# An antibody Fv against the helix and strand face of SaoT

A histidine sits among the glutamates of a helix on SaoT, a thioredoxin-like (seleno)protein from Mobilibacterium timonense. With a neighboring strand, it forms a surface that mixes acidic side chains and hydrophobic patches. The structures and outcomes here are all computed, so experiments might show different effects.

Target sequence, possibly one domain of the protein: MKHPSIEFITACACCVTYAEMVKEMAGDFPEVETRVYVAGEDMDYIPKYGAVTESTMIINESEVVKEFSKSGIREAFRHAIETA

Starting Fv: VH: EVQLVESGGGLVRPGRSLRLSCTVSGFSLRFVGMSWVRQAPGKGLEWISFIATKSNGGTKEYAASVKGRFTISRDDSKNIAYLQMNSLKTEDTAVYYCTRTRQLLSGLIRTYLMDVWGQGTTVTVSS VL: DIQMTQSPSSLSASVGDRVTITCRTSQDISKYLAWYQQKPGKAPKLLIFDASTLHTGVPSRFSGSGSGTVFTLTISSLQPEDFAAYYCQQYNSFPWTFGQGTRLEIK

The two are predicted to dock like this:
């Protein structure tokens, strides 16, 4: 059985708010393994996903999201659970 | 429960237009691609169109048999995908399925899988 | 366009038989091949993707193999519910294409 996951790669200062929303949302979805990266500082995502040029959310190591809102992030957590 | 429901099929004369809708429930459309696949009576499956997510560029692809006549689109806020079919021909007669098309990261090349299908809507084009 | 040719086009078999269906492609498609099952009057159902990966919920009697230009779907012990049409489909390049189908009938 796979655990659902959300990874958020923050590529610009404008997306720090969304990274914080992901961290907060993780509390509402404890079954989802959640990690936030800062591009240029935290390079652990590069072997898996390559370099990024814009902030990127990755659902279950597969689906990619590049548009963010609070409701959209909540939907992504639900999608992670559905498609794990 | 994940579900796709096609609607908008019917009987039309050649040269006319129809718009098919694919309404999804149990998941958010914005995270996945969508395809249309058709099956003429007694025949096999024919892929006809794909639309990517906005995050993957919103790109649209078509089979040669429909390119220039059919347009795929999506409205993620309504959880509906569409197929606009113009200049219909008798050979377009088929059951039309919409199908959830997930783009999975698999190293350098993304895997595409049509993992959930609707039950289809019938389009009959005859004079 | 990548042409997909299935063999046989139809076959009859008995419950318990081992059945193999072959899909040949006109170009190398690496592993980017799926198999679908379609029962009469129903939508297709994904069985296998990436040539050999079983989709969730598919019985283990189904298996897939191959890469490049030759692929096989095997049912190790045919069950009554396996009577259906089977299609291969490539997603290596657009336009995506299906094989012509294989009808599996009970003897």
């Amino acid at each position: 059985m796979k655990h659902p996951s959300i990874e958020f790669i923050t590529a610009c200062a404008c997306c720090v708010t969304y990274a914080e929303m992901v961290k907060e949302m993780a509390g509402d979805f404890p079954e989802v393994e959640t990690r936030v990266y800062v591009a240029g500082e935290d390079m652990d995502y590069i072997p898996k996903y390559g370099a990024v040029t814009e902030s990127t959310m990755i659902i279950n190591e597969s689906e990619v999201v590049k548009e963010f809102s609070k409701s959209g992030i909540r939907e992504a957590f639900r999608h992670a659970i559905e498609t794990a | 429960e994940v579900q796709l429901v096609e609607s908008g099929g019917g009987l039309v004369r050649p040269g006319r237009s129809l718009r098919l809708s694919c309404t999804v429930s149990g998941f958010s459309l914005r995270f996945v691609g969508m395809s249309w696949v058709r099956q003429a009576p007694g025949k096999g499956l024919e892929w006809i169109s794909f639309i990517a997510t906005k995050s993957n560029g919103g790109t649209k692809e078509y089979a040669a048999s429909v390119k220039g006549r059919f347009t795929i689109s999506r409205d993620d806020s309504k959880n509906i995908a569409y197929l606009q079919m113009n200049s219909l021909k008798t050979e377009d007669t088929a059951v039309y399925y919409c199908t959830r098309t997930r783009q999975l990261l698999s190293g350098l090349i993304r895997t595409y899988l049509m993992d959930v299908w609707g039950q289809g809507t019938t389009v009959t084009v005859s004079s | 366009d990548i042409q997909m040719t299935q063999s046989p086009s139809s076959l009859s078999a008995s419950v318990g038989d081992r059945v193999t269906i072959t899909c040949r492609t006109s170009q190398d498609i690496s592993k980017y091949l799926a198999w679908y099952q379609q029962k009469p009057g129903k939508a297709p159902k994904l069985l296998i993707f990436d040539a050999s990966t079983l989709h969730t919920g598919v019985p283990s009697r189904f298996s897939g193999s191959g890469s490049g230009t030759v692929f096989t779907l095997t049912i190790s012990s045919l069950q009554p519910e396996d009577f259906a049409a089977y299609y291969c489909q490539q997603y290596n390049s657009f336009p995506w294409t299906f094989g012509q189908g294989t009808r599996l009938e009970i003897k």

Numbering runs sequentially along each chain and follows no antibody scheme. In the starting model, heavy-chain F31 rests on target I59, V65, E75, A76 and the histidine, H79. CDR-H2 meets target V65 through E67, while CDR-H3 reaches target Y49 and E61 through E63. The light chain makes no notable contact. Each variant is compared with the working design, the best so far, which is initially this Fv.

## The helix and the adjoining strand

Heavy-chain V32L+S55M scores far below the working design. V32 only grazes target H79, whereas S55 lies against target V65 and K66 and hydrogen-bonds to the K66 backbone. Methionine may be too long for that close approach, but the variant has no reliable pose in which to check.

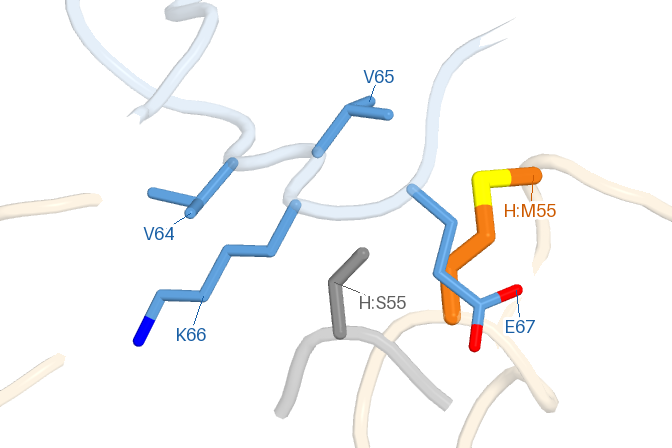
Heavy-chain S55M near target V64, V65, K66 and E67, with the old side chain gray, the new one orange and target residues blue, as in all close-ups. In every panel, a dashed line is a polar contact in that particular model; the text counts only contacts that most of the models share.

Heavy-chain F27M+R102K+L104F is strongly disfavored by the calculation. Originally F27 brushes target E82, R102 pairs with target E63 and touches T83, and L104 rests on target S62. Lysine keeps the charge but may not match arginine's reach. With the binding mode uncertain, none of the three can be singled out.

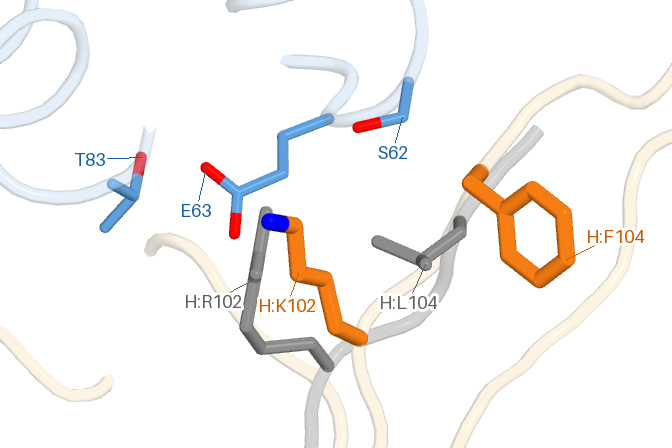
Heavy-chain R102K+L104F beside target S62, E63 and T83.

Heavy-chain V32H+L104K is a much poorer predicted binder. Polar side chains replace aliphatic ones beside target H79 and S62, and the model finds no dependable placement. The small contacts of the original residues do not explain so large a loss.

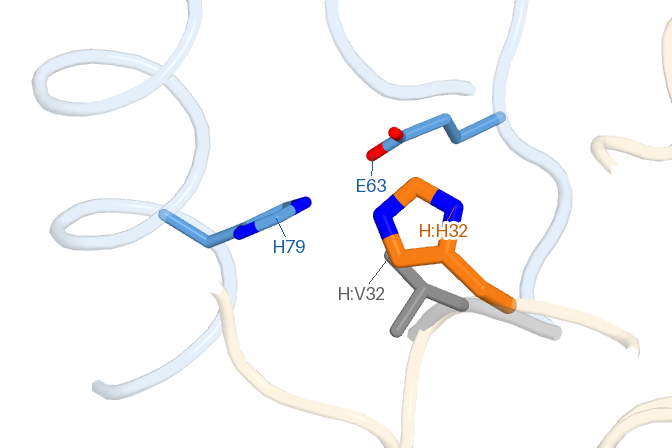
Heavy-chain V32H with target E63 and H79.

Heavy-chain R30T+V32R+L105Y is predicted to weaken binding sharply, leaving the pose unresolved. Threonine probably cannot reach the target E67 backbone, to which R30 hydrogen-bonds. The variant also puts a long cation near target H79 and a phenol where L105 meets target Y49, E61 and S62.

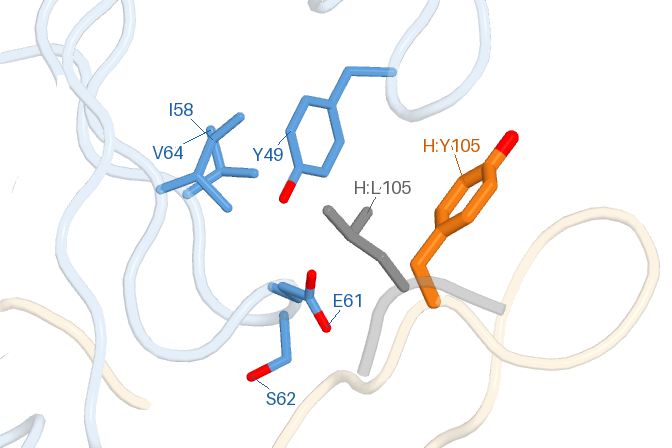
Heavy-chain L105Y, laid onto the earlier design's pose, with target Y49, I58, E61, S62 and V64.

Heavy-chain S28H+R30Q+L105T also scores far below the working design. It alters the residues that hydrogen-bond to target E75 and the E67 backbone, and shrinks the hydrophobic side chain against target Y49. These losses could add up, though no trustworthy pose shows what remains.

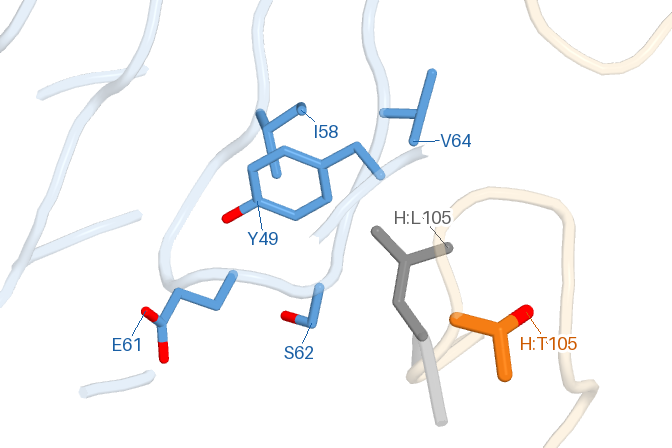
Heavy-chain L105T, laid onto the earlier design's pose, near target Y49, I58, E61, S62 and V64.

Heavy-chain F31P+V32I is predicted to be very harmful. Proline removes the ring that bridges the target's helix and strands, and it constrains the loop backbone. That is a plausible cause, but the pose is uncertain and V32 changes too.

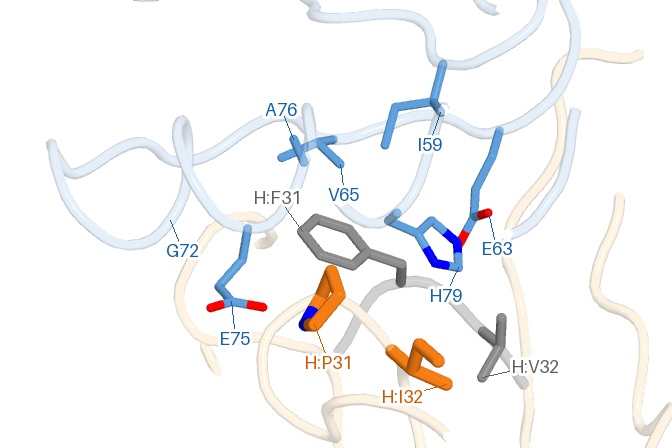
Heavy-chain F31P+V32I among target I59, E63, V65, G72, E75, A76 and H79.

## Around target Y49 and S62

Heavy-chain N56D+Q103A is predicted to be harmless, scoring about level with the working design, and is not carried forward. Position 56 skims target V64 with either side chain. A103 hydrogen-bonds through its backbone to target S62, which Q103 only brushes. Heavy-chain R110 gains a bond to the S62 backbone while L105 loses its contact with that serine, so gains and losses may cancel.

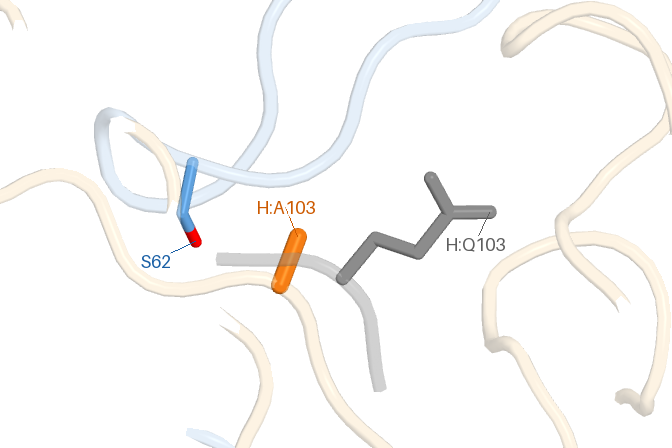
Heavy-chain Q103A beside target S62.

Heavy-chain G26P+L105F is predicted to strengthen binding greatly and becomes the working design. F105 retains leucine's contacts with target Y49 and S62 and trades E61 for I58 and V64. A broad nonpolar ring seems well matched to this hydrophobic patch. P26 loses glycine's faint contact with target E82, making F105 the likelier contributor, although the two are not separated.

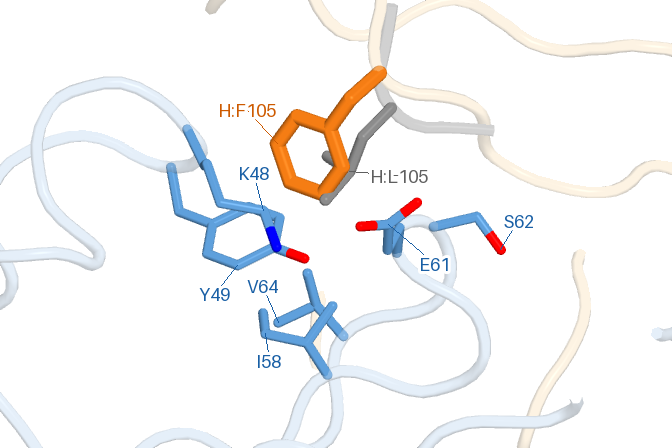
Heavy-chain L105F with target K48, Y49, I58, E61, S62 and V64.

The calculation disfavors heavy-chain N56Y+L108Y. Y56 turns a glancing contact into packing on target V64 and hydrogen bonds to the S62 and V64 backbones. However, position 108 and heavy-chain F105 both leave target Y49, and Q103 loses a bond to the target S62 backbone. The new contacts, including some along CDR-H3, apparently do not make up for this.

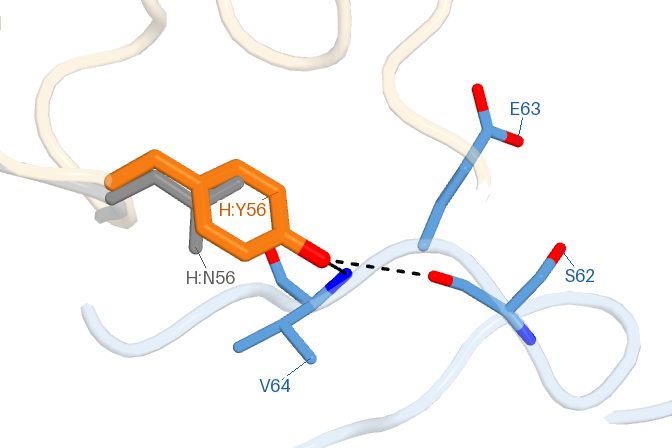
Heavy-chain N56Y near target S62, E63 and V64.

## The helix rim and the strand edge

Heavy-chain F27Y+L104K is a better predicted binder and becomes the working design. Y27 settles against target E82, which phenylalanine only brushes, and its hydroxyl may suit this polar rim. K104, like the leucine it replaces, scarcely meets target S62, while heavy-chain R102 regains contact with target T83. Lysine is therefore tolerated at 104 here, suggesting that the earlier loss with V32H owes more to the histidine or the different background.

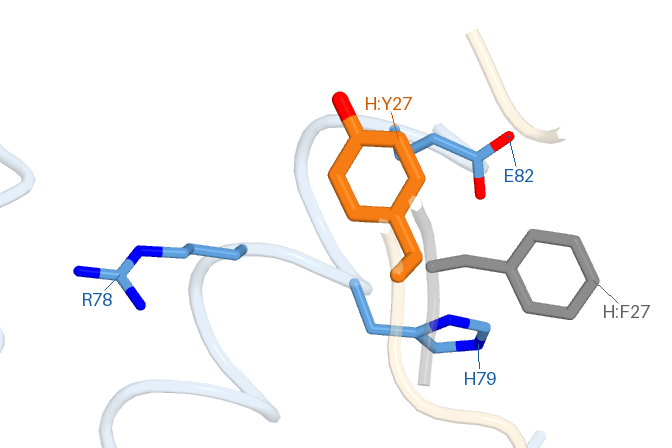
Heavy-chain F27Y beside target R78, H79 and E82.

Heavy-chain V32Q+S55Q+Q103H scores far below the working design and yields no credible pose. S55 and Q103 normally hydrogen-bond to the backbones of target K66 and S62, and both bonds are put at risk. Every variant replacing V32 has also lost its pose. Despite only light contact with target E63 and H79, valine may fit a tight space or support the loop, though it is never changed alone.

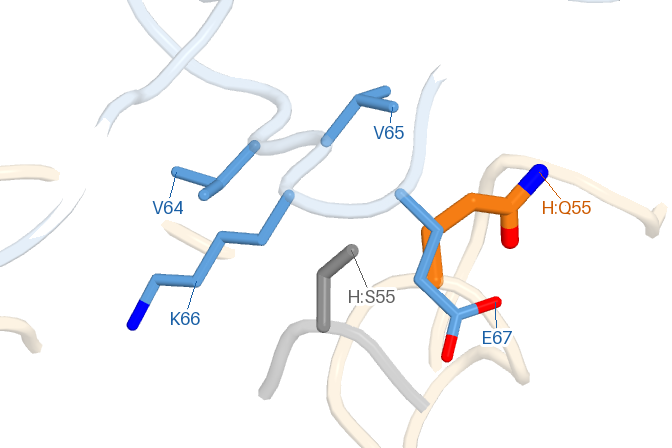
Heavy-chain S55Q with target V64, V65, K66 and E67.

Heavy-chain F105Y+L108R is predicted to weaken binding. Y105 keeps the contacts with target Y49, S62 and V64. R108 gives up leucine's packing on target Y49 to touch G50 and hydrogen-bond to the I46 backbone. Reduced nonpolar cover of Y49 would fit both replacements tried at 108, although the added hydroxyl at 105 may also carry a cost.

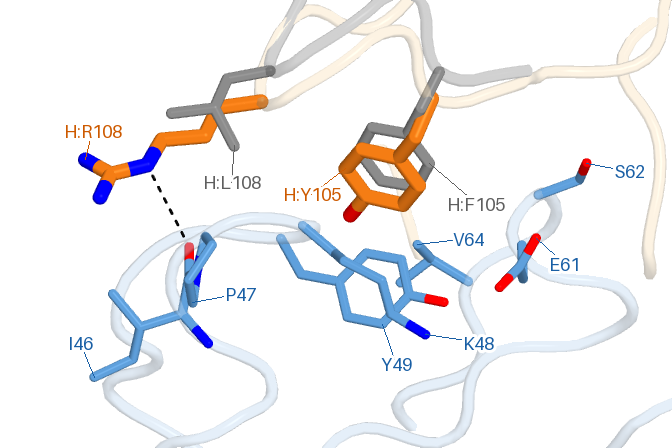
Heavy-chain F105Y+L108R near target I46, P47, K48, Y49, E61, S62 and V64.

Heavy-chain S55E+F105Y+R110G is heavily disfavored by the calculation. E55 preserves serine's contacts, and G110 removes a positive charge close to target K66. Yet Y105 now leaves target Y49 and V64, only grazing E61 and S62. Heavy-chain Q103 loses its bond to target S62, and K54 its packing on target E67. Since Y105 stays seated in the previous variant, the other substitutions probably contribute, perhaps by reshaping CDR-H3 or adding an acid near target E67.

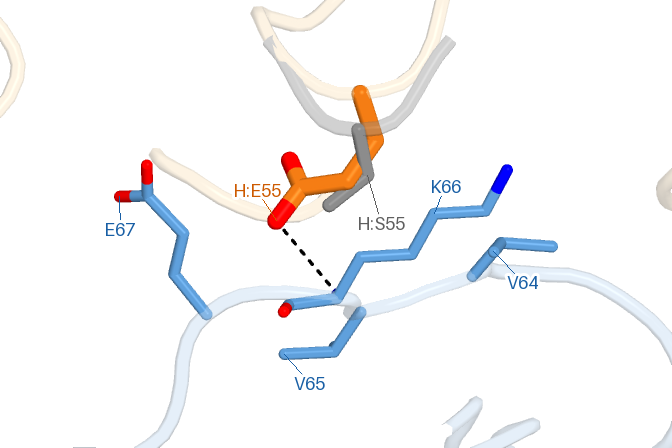
Heavy-chain S55E beside target V64, V65, K66 and E67.

Heavy-chain Y27F+Q103G is a far poorer predicted binder. Position 27 loses its packing on target E82, position 103 its bond to the target S62 backbone, and heavy-chain L108 its contact with target Y49. Heavy-chain S55 and F105 gain contacts, but apparently too little to compensate. Glycine may loosen CDR-H3 in a way that alanine, harmless in an earlier background, does not.

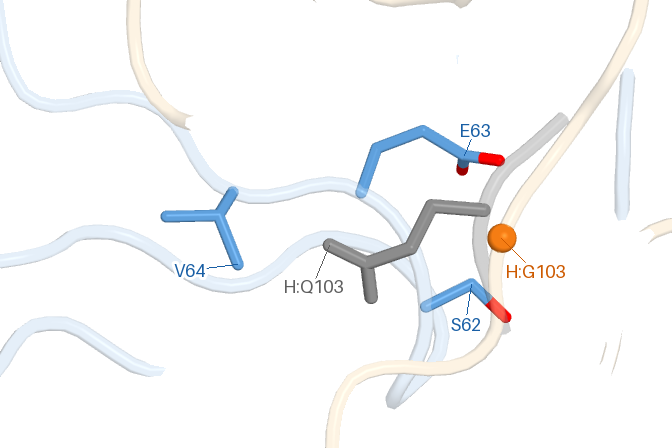
Heavy-chain Q103G with target S62, E63 and V64.

Heavy-chain P26G+S28F+L29F is predicted to be helpful and becomes the working design. By this stage S28 only brushes target E75, whereas F28 lies across E75, R78 and H79, where a ring can cover the histidine and the aliphatic stems of its charged neighbors. G26 grazes target E82, and position 29 has no steady contact before or after. Heavy-chain Y27 shifts from target E82 to H79, V32 packs against target E63, and the Q103 backbone bonds to E63. The score improves even though heavy-chain R100 and R102 lose their salt bridges to target E82 and E63. F28 is the most visible explanation, but the other substitutions may help shape the loop.

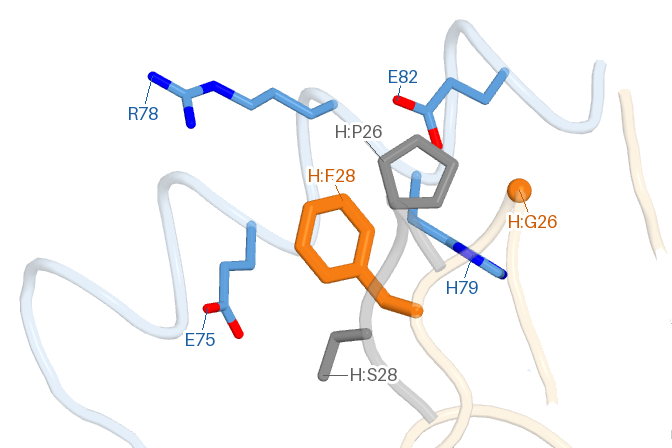
Heavy-chain S28F+P26G near target E75, R78, H79 and E82.

## The assembled interface

This last variant is the best overall. It scores far above the start and has a confidently modelled interface, carrying heavy-chain F27Y+S28F+L29F+L104K+L105F, with glycine restored at 26.

Final Fv: VH: EVQLVESGGGLVRPGRSLRLSCTVSGYFFRFVGMSWVRQAPGKGLEWISFIATKSNGGTKEYAASVKGRFTISRDDSKNIAYLQMNSLKTEDTAVYYCTRTRQKFSGLIRTYLMDVWGQGTTVTVSS VL: DIQMTQSPSSLSASVGDRVTITCRTSQDISKYLAWYQQKPGKAPKLLIFDASTLHTGVPSRFSGSGSGTVFTLTISSLQPEDFAAYYCQQYNSFPWTFGQGTRLEIK

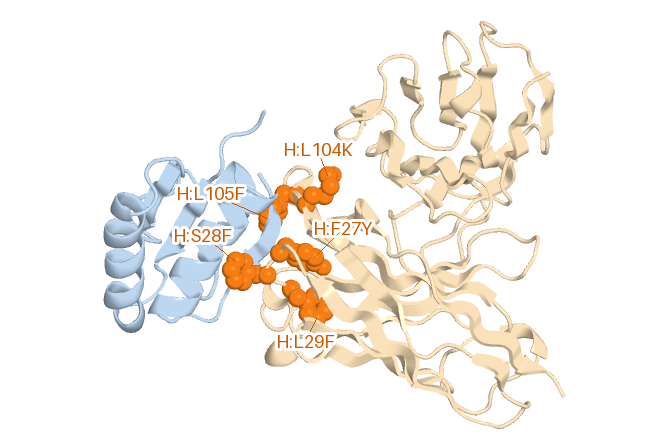
The whole final complex, with the target pale blue, the binder pale orange and side chains that differ from the start as orange spheres.

## What this target wants

The predictions favor aromatic packing on two patches. Around target H79, heavy-chain Y27 and F28 cover the helix while F31 bridges to target I59 and V65. At target Y49, they favor heavy-chain F105, which also reaches V64, with an aliphatic L108 alongside.

Between the patches, the favored design keeps heavy-chain V32 against target E63, a small S55 bonded to the target K66 backbone, and Q103 bonded to the target S62 backbone. Heavy-chain R30 and K54 supply positive partners for target E75 and E67, while the salt bridges to target E63 and E82 appear dispensable. Heavy-chain position 104 accepts leucine or lysine.

The calculations disfavor variants that replace heavy-chain F31 or V32, enlarge S55, put tyrosine at 105, introduce glycine at 103 or 110, or gain hydrogen bonds at the expense of packing on target Y49. All these preferences come from combined substitutions, so each position's individual contribution remains an inference.